Designing an antibody against a bacterial DNA polymerase beta domain protein

How does a binder cover a surface where oily side chains lie right beside charged ones? The largely helical site on this target, a bacterial DNA polymerase beta domain protein region, poses that problem: burying nonpolar groups tends to pay, while burying an unpaired charge tends to cost. Structures and outcomes alike come from computation here, not from experiment.

Target sequence: MSVDLQSVLEILRAHESDLRRLGVAHAVVFGSVARGEVRAGGDIEVLIDLDEKRPVGIFEYARLKLYVNGLFNIPIEVVNRRTLRPLLEAGILHDTVHAF

Starting antibody Fv: VH: QVQLVQSGAEVKKPGASVKVSCKASGYTFRRFLIHWVRQAPGQGLEWIGYIDPEDGNTYYNQKFKNRVTMTRDTSTSTAYMELSRLRSEDTAVYYCARVTIARPTLTFIFDIWGQGTTLTVSS VL: DIQMTQSPSSLSASVGDRVTITCKASQSLTYLDEDQLNWYQQKPGKAPKLLIYAASNLQSGVPSRFSGSGSGTDFTLTISPVQAEDFATYYCQQLLDPVSTFGAGTKLELK

Predicted starting complex, target first:
Amino acid sequence: MSVDLQSVLEILRAHESDLRRLGVAHAVVFGSVARGEVRAGGDIEVLIDLDEKRPVGIFEYARLKLYVNGLFNIPIEVVNRRTLRPLLEAGILHDTVHAF
Amino acid sequence: QVQLVQSGAEVKKPGASVKVSCKASGYTFRRFLIHWVRQAPGQGLEWIGYIDPEDGNTYYNQKFKNRVTMTRDTSTSTAYMELSRLRSEDTAVYYCARVTIARPTLTFIFDIWGQGTTLTVSS
Amino acid sequence: DIQMTQSPSSLSASVGDRVTITCKASQSLTYLDEDQLNWYQQKPGKAPKLLIYAASNLQSGVPSRFSGSGSGTDFTLTISPVQAEDFATYYCQQLLDPVSTFGAGTKLELK
Repeated sequence: MSVDLQSVLEILRAHESDLRRLGVAHAVVFGSVARGEVRAGGDIEVLIDLDEKRPVGIFEYARLKLYVNGLFNIPIEVVNRRTLRPLLEAGILHDTVHAF
Repeated sequence: QVQLVQSGAEVKKPGASVKVSCKASGYTFRRFLIHWVRQAPGQGLEWIGYIDPEDGNTYYNQKFKNRVTMTRDTSTSTAYMELSRLRSEDTAVYYCARVTIARPTLTFIFDIWGQGTTLTVSS
Repeated sequence: DIQMTQSPSSLSASVGDRVTITCKASQSLTYLDEDQLNWYQQKPGKAPKLLIYAASNLQSGVPSRFSGSGSGTDFTLTISPVQAEDFATYYCQQLLDPVSTFGAGTKLELK
């Protein structure tokens, strides 16, 4: 089963209020879906920025990851921007599409 | 069908270690947390800790922190809990449980439980 | 750790009765406007079964004779009317964080 960028963006945007309640400030699609390289069996890759004004500990983050995983029928990787190494971040940011 | 199937009963002596397995089927293993809970004979439920199968991150109840290790093998969809330096007080049924978030409440729920693994620690 | 005080420890009832079980948390369980409190049923030799999540929400497949109420620190599980298959032990669980604690349990026995 393949997935396209617009479908992913629509789902993320439809759930923006819940994602913000869970501590997400921004959600960004990256990787093959963002580049339009749709493939059967491919993963969705989402980069998130956490709201700096809200404490999001380990357990709040687990809740957030489970929520996002539940939005899609295929595997999804949720990446916290703050955990990215600088070189990897630069490459990812080049090919991104903001959901919100 | 969604299920968690645990390894069989164990009998151990004090000071030994035990490793309990929990095999998931019918769902995508890495998309849900696995929590471990035990129940001593005639007693209530006691939370041990959890593992996130996606990345292998763990969090343990401080009571067990120096004696418990949780791991997983994503290729076999199996979670493991190892408890070392066993004592007679560790005699219990050990459960694994799948944990997800309920919508729209955004609350954690333990929606699928393994059948339990009985551990007897006696000298 | 959040302490969960569950009462009574045991309770005798007849089929058709209305019973209530209480659970009190050492601090508020409210997060995102929902109470992080679940109720479970456990029969001897079996794993626990989820009944109620977020204080008052009935899990799929659970009969409507089970209900949950309360908020913050004080919660109640109600069974009305009690049926023969309801004689079991009941546990509350807080999940404010994934670090979970359970109440000590309430055993519901046939009178």

H: and L: mark the antibody's heavy and light chains, each numbered sequentially, and target residues have no prefix. Each variant is built on and compared with the current lead, the best design so far.

In what direction, if any, would H:Y59->L move binding to the target?

Prediction: It stays about where it is. This CDR-H2 tyrosine only grazes F59, and leucine makes no lasting contact, so there seems to be little to lose. The starting design remains the current lead.

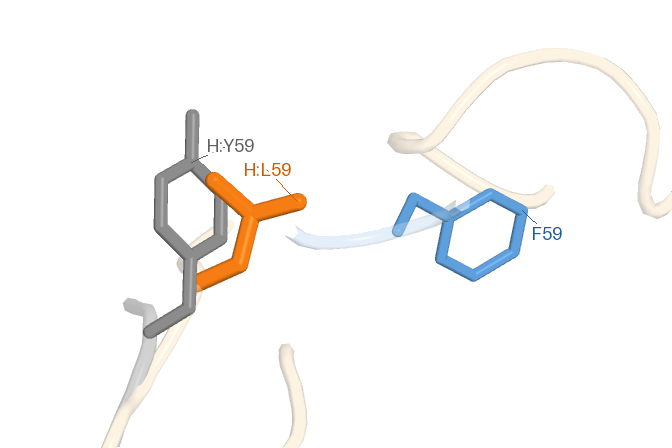
H:Y59->L beside F59, with the old side chain gray, the new one orange and target residues blue. The close-ups each come from a single predicted structure, whose polar contacts are dashed; only those that persist from model to model count as bonds in the text.

Could you say whether H:E54->K with H:R103->K is a favourable change for binding?

Prediction: No, unfavourable, and both are dropped. In CDR-H2, H:E54 forms a salt bridge with K65, whereas lysine lies against N69 and hydrogen-bonds to the I76 backbone. In CDR-H3, H:K103 keeps the arginine's contact with Y67. Reversing the charge beside K65 is the likelier cost, though the pairing leaves that unproven.

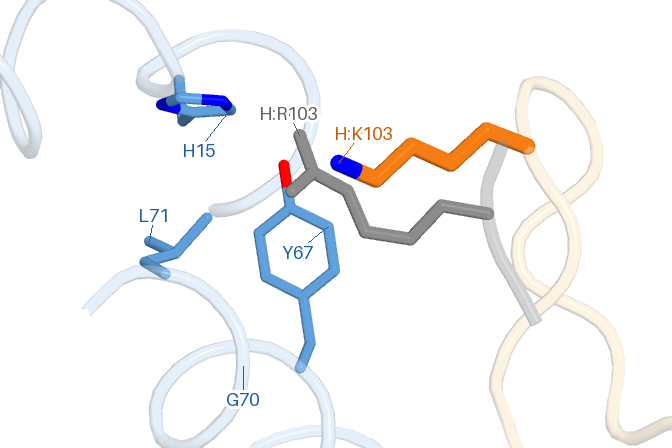
H:R103->K with H15, Y67, G70 and L71.

How would binding shift if the antibody took on H:R103->T?

Prediction: It would probably not shift much. Threonine rests against Y67 as arginine does, suggesting that this contact needs neither length nor positive charge. The current lead is unchanged.

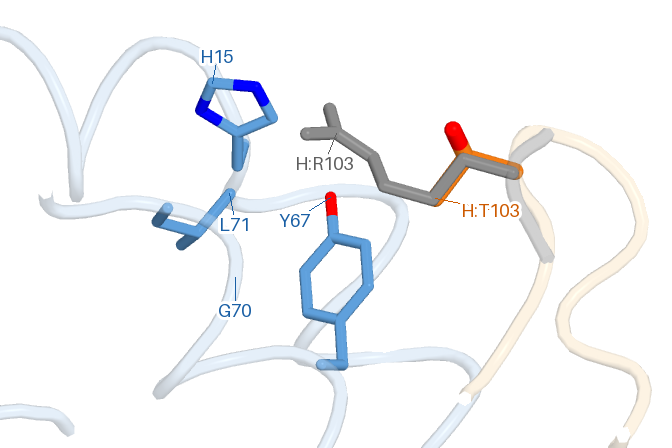
H:R103->T with H15, Y67, G70 and L71.

What does H:L106->F do to affinity for the target?

Prediction: It raises it, and this variant becomes the current lead. The CDR-H3 leucine touches L22 and Y67 while its backbone hydrogen-bonds to R63. Phenylalanine keeps all of that and also reaches D18, so the broad ring may fill the space between helices more fully. Elsewhere, L:D33 gains a salt bridge with R21, and H:R103 meets G70.

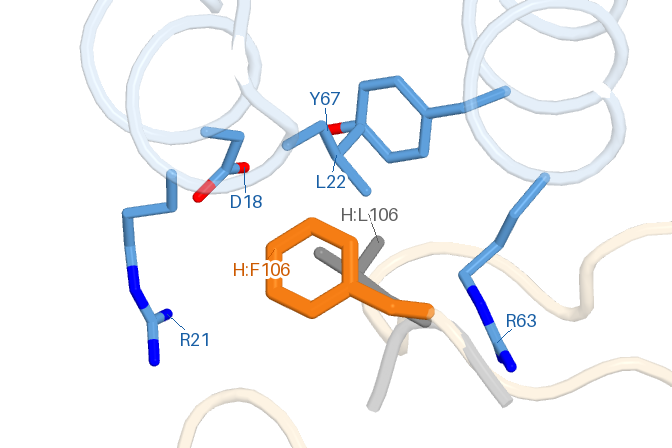
H:L106->F with D18, R21, L22, R63 and Y67.

Does H:R31->S with H:I101->Y leave binding better or worse than in the current lead?

Prediction: Far worse, and neither is kept. In CDR-H1, serine stays against N69 but lacks the arginine's side-chain hydrogen bonds to N69 and F72. In CDR-H3, tyrosine retains the isoleucine's contacts with R63, L66 and Y67 and adds a hydrogen bond to the R63 backbone. However, H:R103 no longer leans on G70 and L71, nor H:F108 on A62. The bulky ring may displace its loop, but either replacement could be responsible.

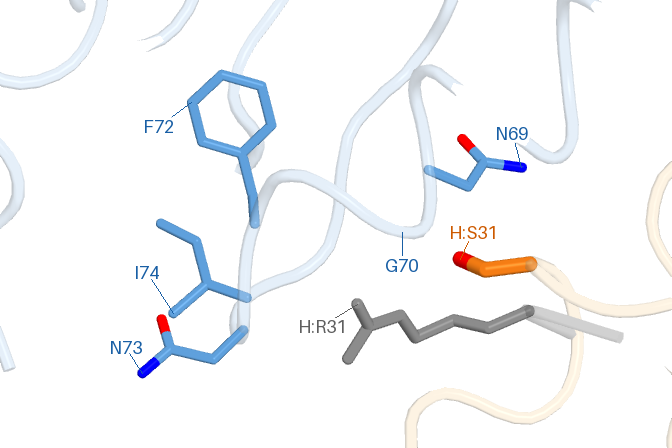
H:R31->S with N69, G70, F72, N73 and I74.

Which way, if any, would H:R103->N with L:L32->N move binding?

Prediction: Downward, so the current lead stands. H:R103 now touches Y67, G70 and L71 and hydrogen-bonds to the G70 backbone, while asparagine reaches only Y67. In CDR-L1, L:N32 adds a hydrogen bond to the R21 backbone but gives up the leucine's contact with L22. The L:D33 salt bridge also disappears. Reduced nonpolar contact is a plausible cause at either position.

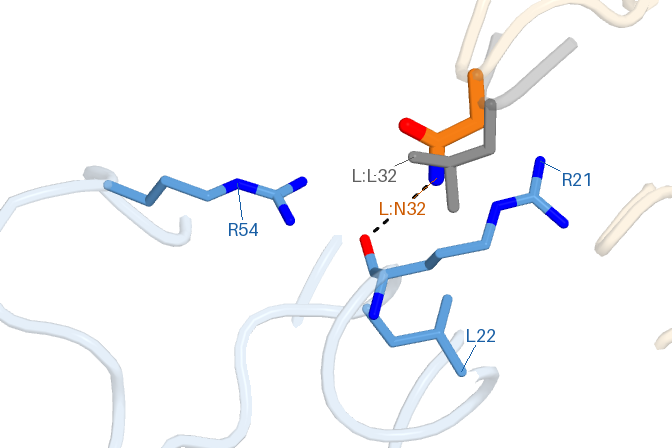
L:L32->N with R21, L22 and R54.

Is H:R30->T with H:L33->F a favourable change for binding?

Prediction: Yes, favourable, and both CDR-H1 replacements are carried forward. H:R30 pairs with D43 in the starting design but has no stable partner in the current lead, and threonine merely brushes N69 and P75. H:L33 touches only L66, whereas phenylalanine spans A62 and L66. Fuller coverage of that nonpolar patch may explain the gain, although this variant alone cannot assign the credit.

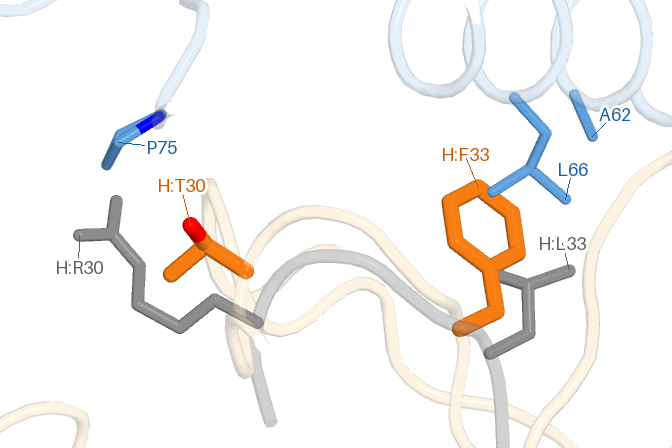
H:L33->F and H:R30->T with A62, L66 and P75.

How would binding shift with H:F106->L?

Prediction: It would likely weaken, so phenylalanine stays. Leucine still meets R21, L22 and Y67, but the D18 contact goes, as does the salt bridge between L:D33 and R21. Both arrive and depart with the ring, which supports the idea that its size matters.

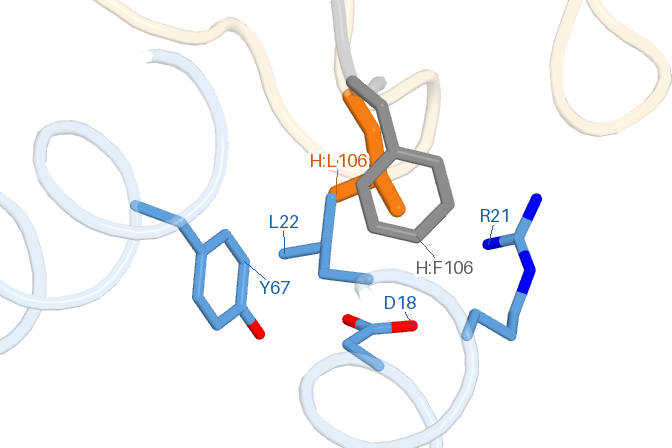
H:F106->L with D18, R21, L22 and Y67.

What do H:I101->L and L:L95->S together do to affinity?

Prediction: They lower it, and are set aside. H:L101 touches the same three residues as isoleucine. In CDR-L3, the L:L95 backbone hydrogen-bonds to R63, but serine hardly reaches it and L:L96 takes over the bond. H:D55 also loses its salt bridge with K65. These contacts do not single out either replacement.

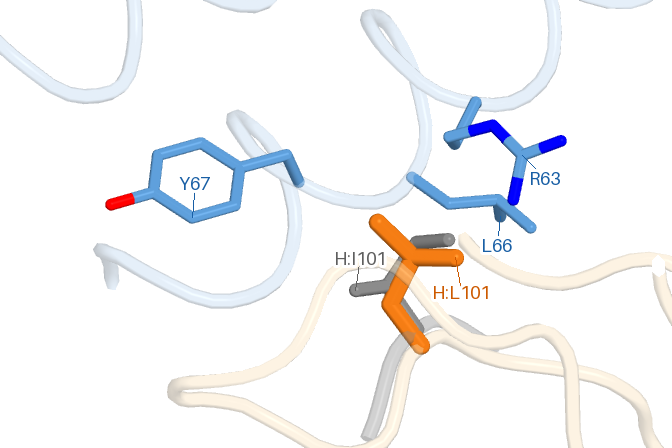
H:I101->L with R63, L66 and Y67.

Does H:D52->Y leave the antibody binding better or worse?

Prediction: Worse, so aspartate is retained. H:D52 joins H:E54 and H:D55 in an acidic CDR-H2 cluster around K65. Tyrosine lies against that lysine but cannot form a salt bridge, and the added contact apparently fails to repay the lost charge pairing.

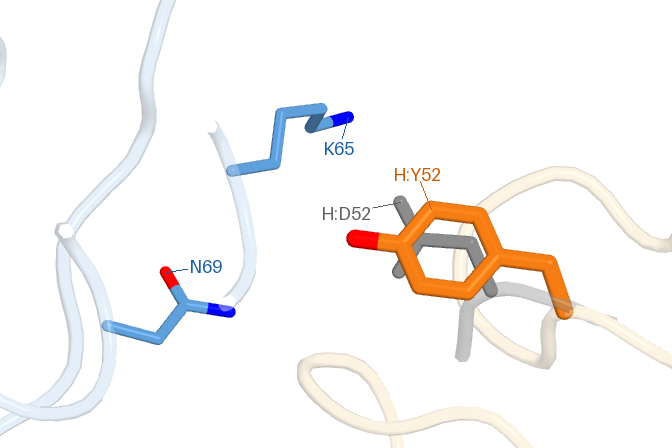
H:D52->Y with K65 and N69.

In what direction, if any, would L:D97->M move binding?

Prediction: Downward, and it is not adopted. At this CDR-L3 position, aspartate and methionine both just skim F59, so the oilier side chain gains no real contact. Elsewhere, H:T28 loses touch with P75. The contacts offer no clear explanation.

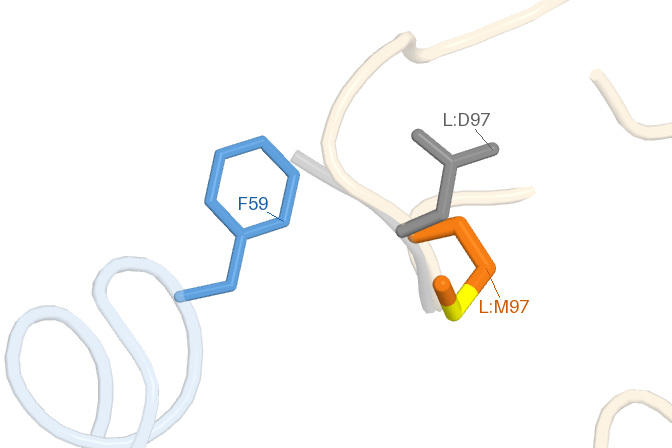
L:D97->M beside F59.

Could you say whether H:F33->L is favourable for binding?

Prediction: No, unfavourable, and the ring is kept. Leucine holds L66 but loses A62, and several other contacts lapse, including the salt bridge from H:D55 to K65. Because H:T30 remains in place, this variant shows a predicted benefit from phenylalanine itself, probably through its wider coverage of the helix.

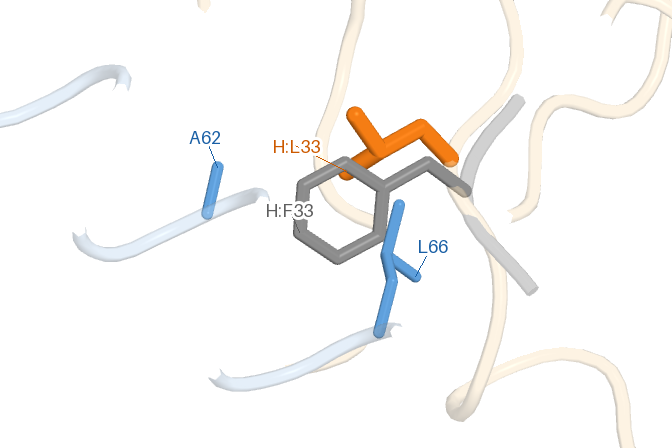
H:F33->L with A62 and L66.

How would binding shift if the antibody took on L:Y31->E?

Prediction: It would likely weaken, so tyrosine remains. This CDR-L1 ring lies across E60 and R63. Glutamate forms a salt bridge with R63 but also brings its negative charge close to E60. That repulsion and the loss of the ring's surface may outweigh the new pairing.

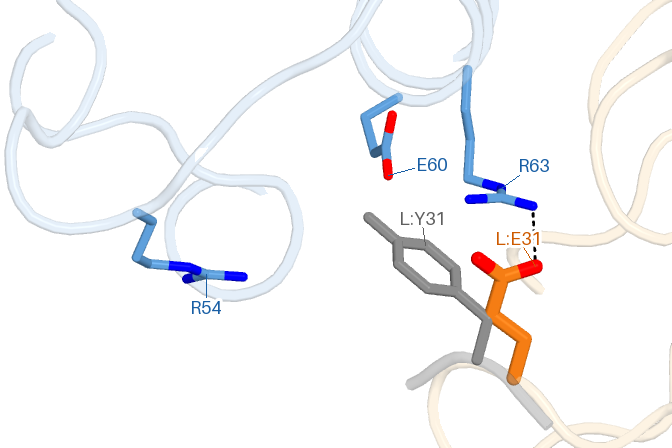
L:Y31->E with R54, E60 and R63.

What does H:R31->N do to affinity?

Prediction: It raises it, making this variant the current lead. Arginine hydrogen-bonds to the backbone at N69 and F72 and touches N73. Asparagine keeps the bond from its own backbone to N69, settles against that residue and hydrogen-bonds to the backbone at I74 and I76. H:T28 also gains a bond to the N73 backbone. A short amide, able both to donate and to accept hydrogen bonds, seems well matched to this stretch where a loop enters a strand.

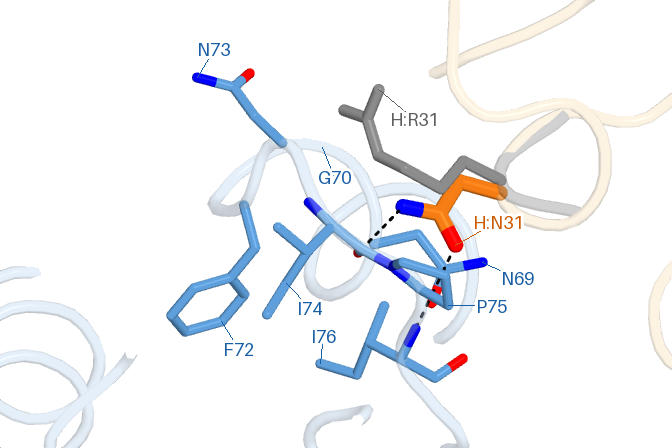
H:R31->N with N69, F72, N73, I74 and I76.

Does H:I101->L alone leave binding better or worse than in the current lead?

Prediction: Far worse, so isoleucine stays. Both isomers touch R63, L66 and Y67, so the contacts do not explain the drop. Isoleucine branches nearer the backbone, which may fit this helix or steady CDR-H3 in a way that neither leucine nor tyrosine does.

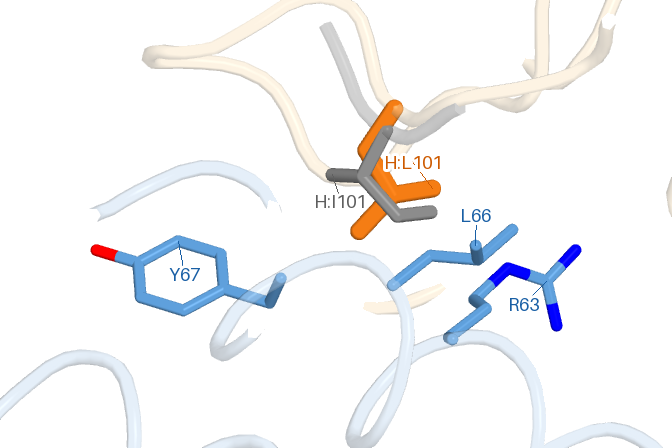
H:I101->L with R63, L66 and Y67.

Which design comes out best overall? It carries H:R30->T, H:R31->N, H:L33->F and H:L106->F. It is predicted to bind far better than the starting antibody, and its interface is modelled with confidence.

Final sequence: VH: QVQLVQSGAEVKKPGASVKVSCKASGYTFTNFFIHWVRQAPGQGLEWIGYIDPEDGNTYYNQKFKNRVTMTRDTSTSTAYMELSRLRSEDTAVYYCARVTIARPTFTFIFDIWGQGTTLTVSS VL: DIQMTQSPSSLSASVGDRVTITCKASQSLTYLDEDQLNWYQQKPGKAPKLLIYAASNLQSGVPSRFSGSGSGTDFTLTISPVQAEDFATYYCQQLLDPVSTFGAGTKLELK

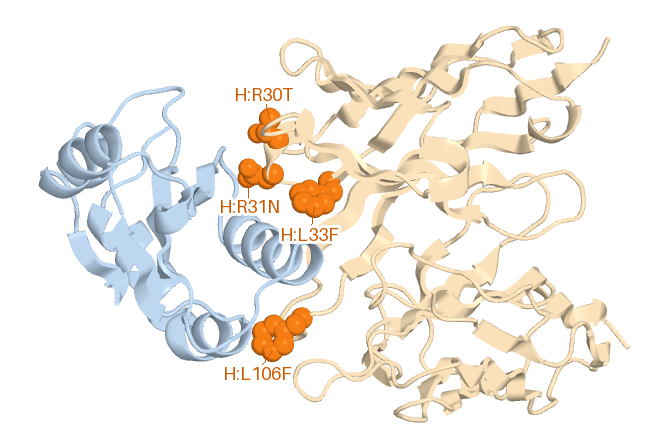
The whole final complex, with the target pale blue, the antibody pale orange and side chains that differ from the start as orange spheres.

What does this target want from a binder? The predictions favour aromatic coverage of its helices, with H:F33 over A62 and L66 and H:F106 against D18, R21, L22 and Y67. They also favour isoleucine at H:101, a short amide at H:31 to bond with the target backbone, acidic CDR-H2 side chains around K65, and an uncharged ring at L:31. H:F108 on the L66 patch, H:Y50 and L:P98 on F59, L:Q36 on R63, and L:L32 and L:D33 on R21 support the modelled interface, though none is tested alone.

The predictions argue against leucine at H:33, H:106 and especially H:101, against trading the H:D52 salt bridge for bulk, against glutamate beside E60, and against methionine at L:97. Leucine at H:59 and threonine at H:103 appear tolerated, at least in the starting design.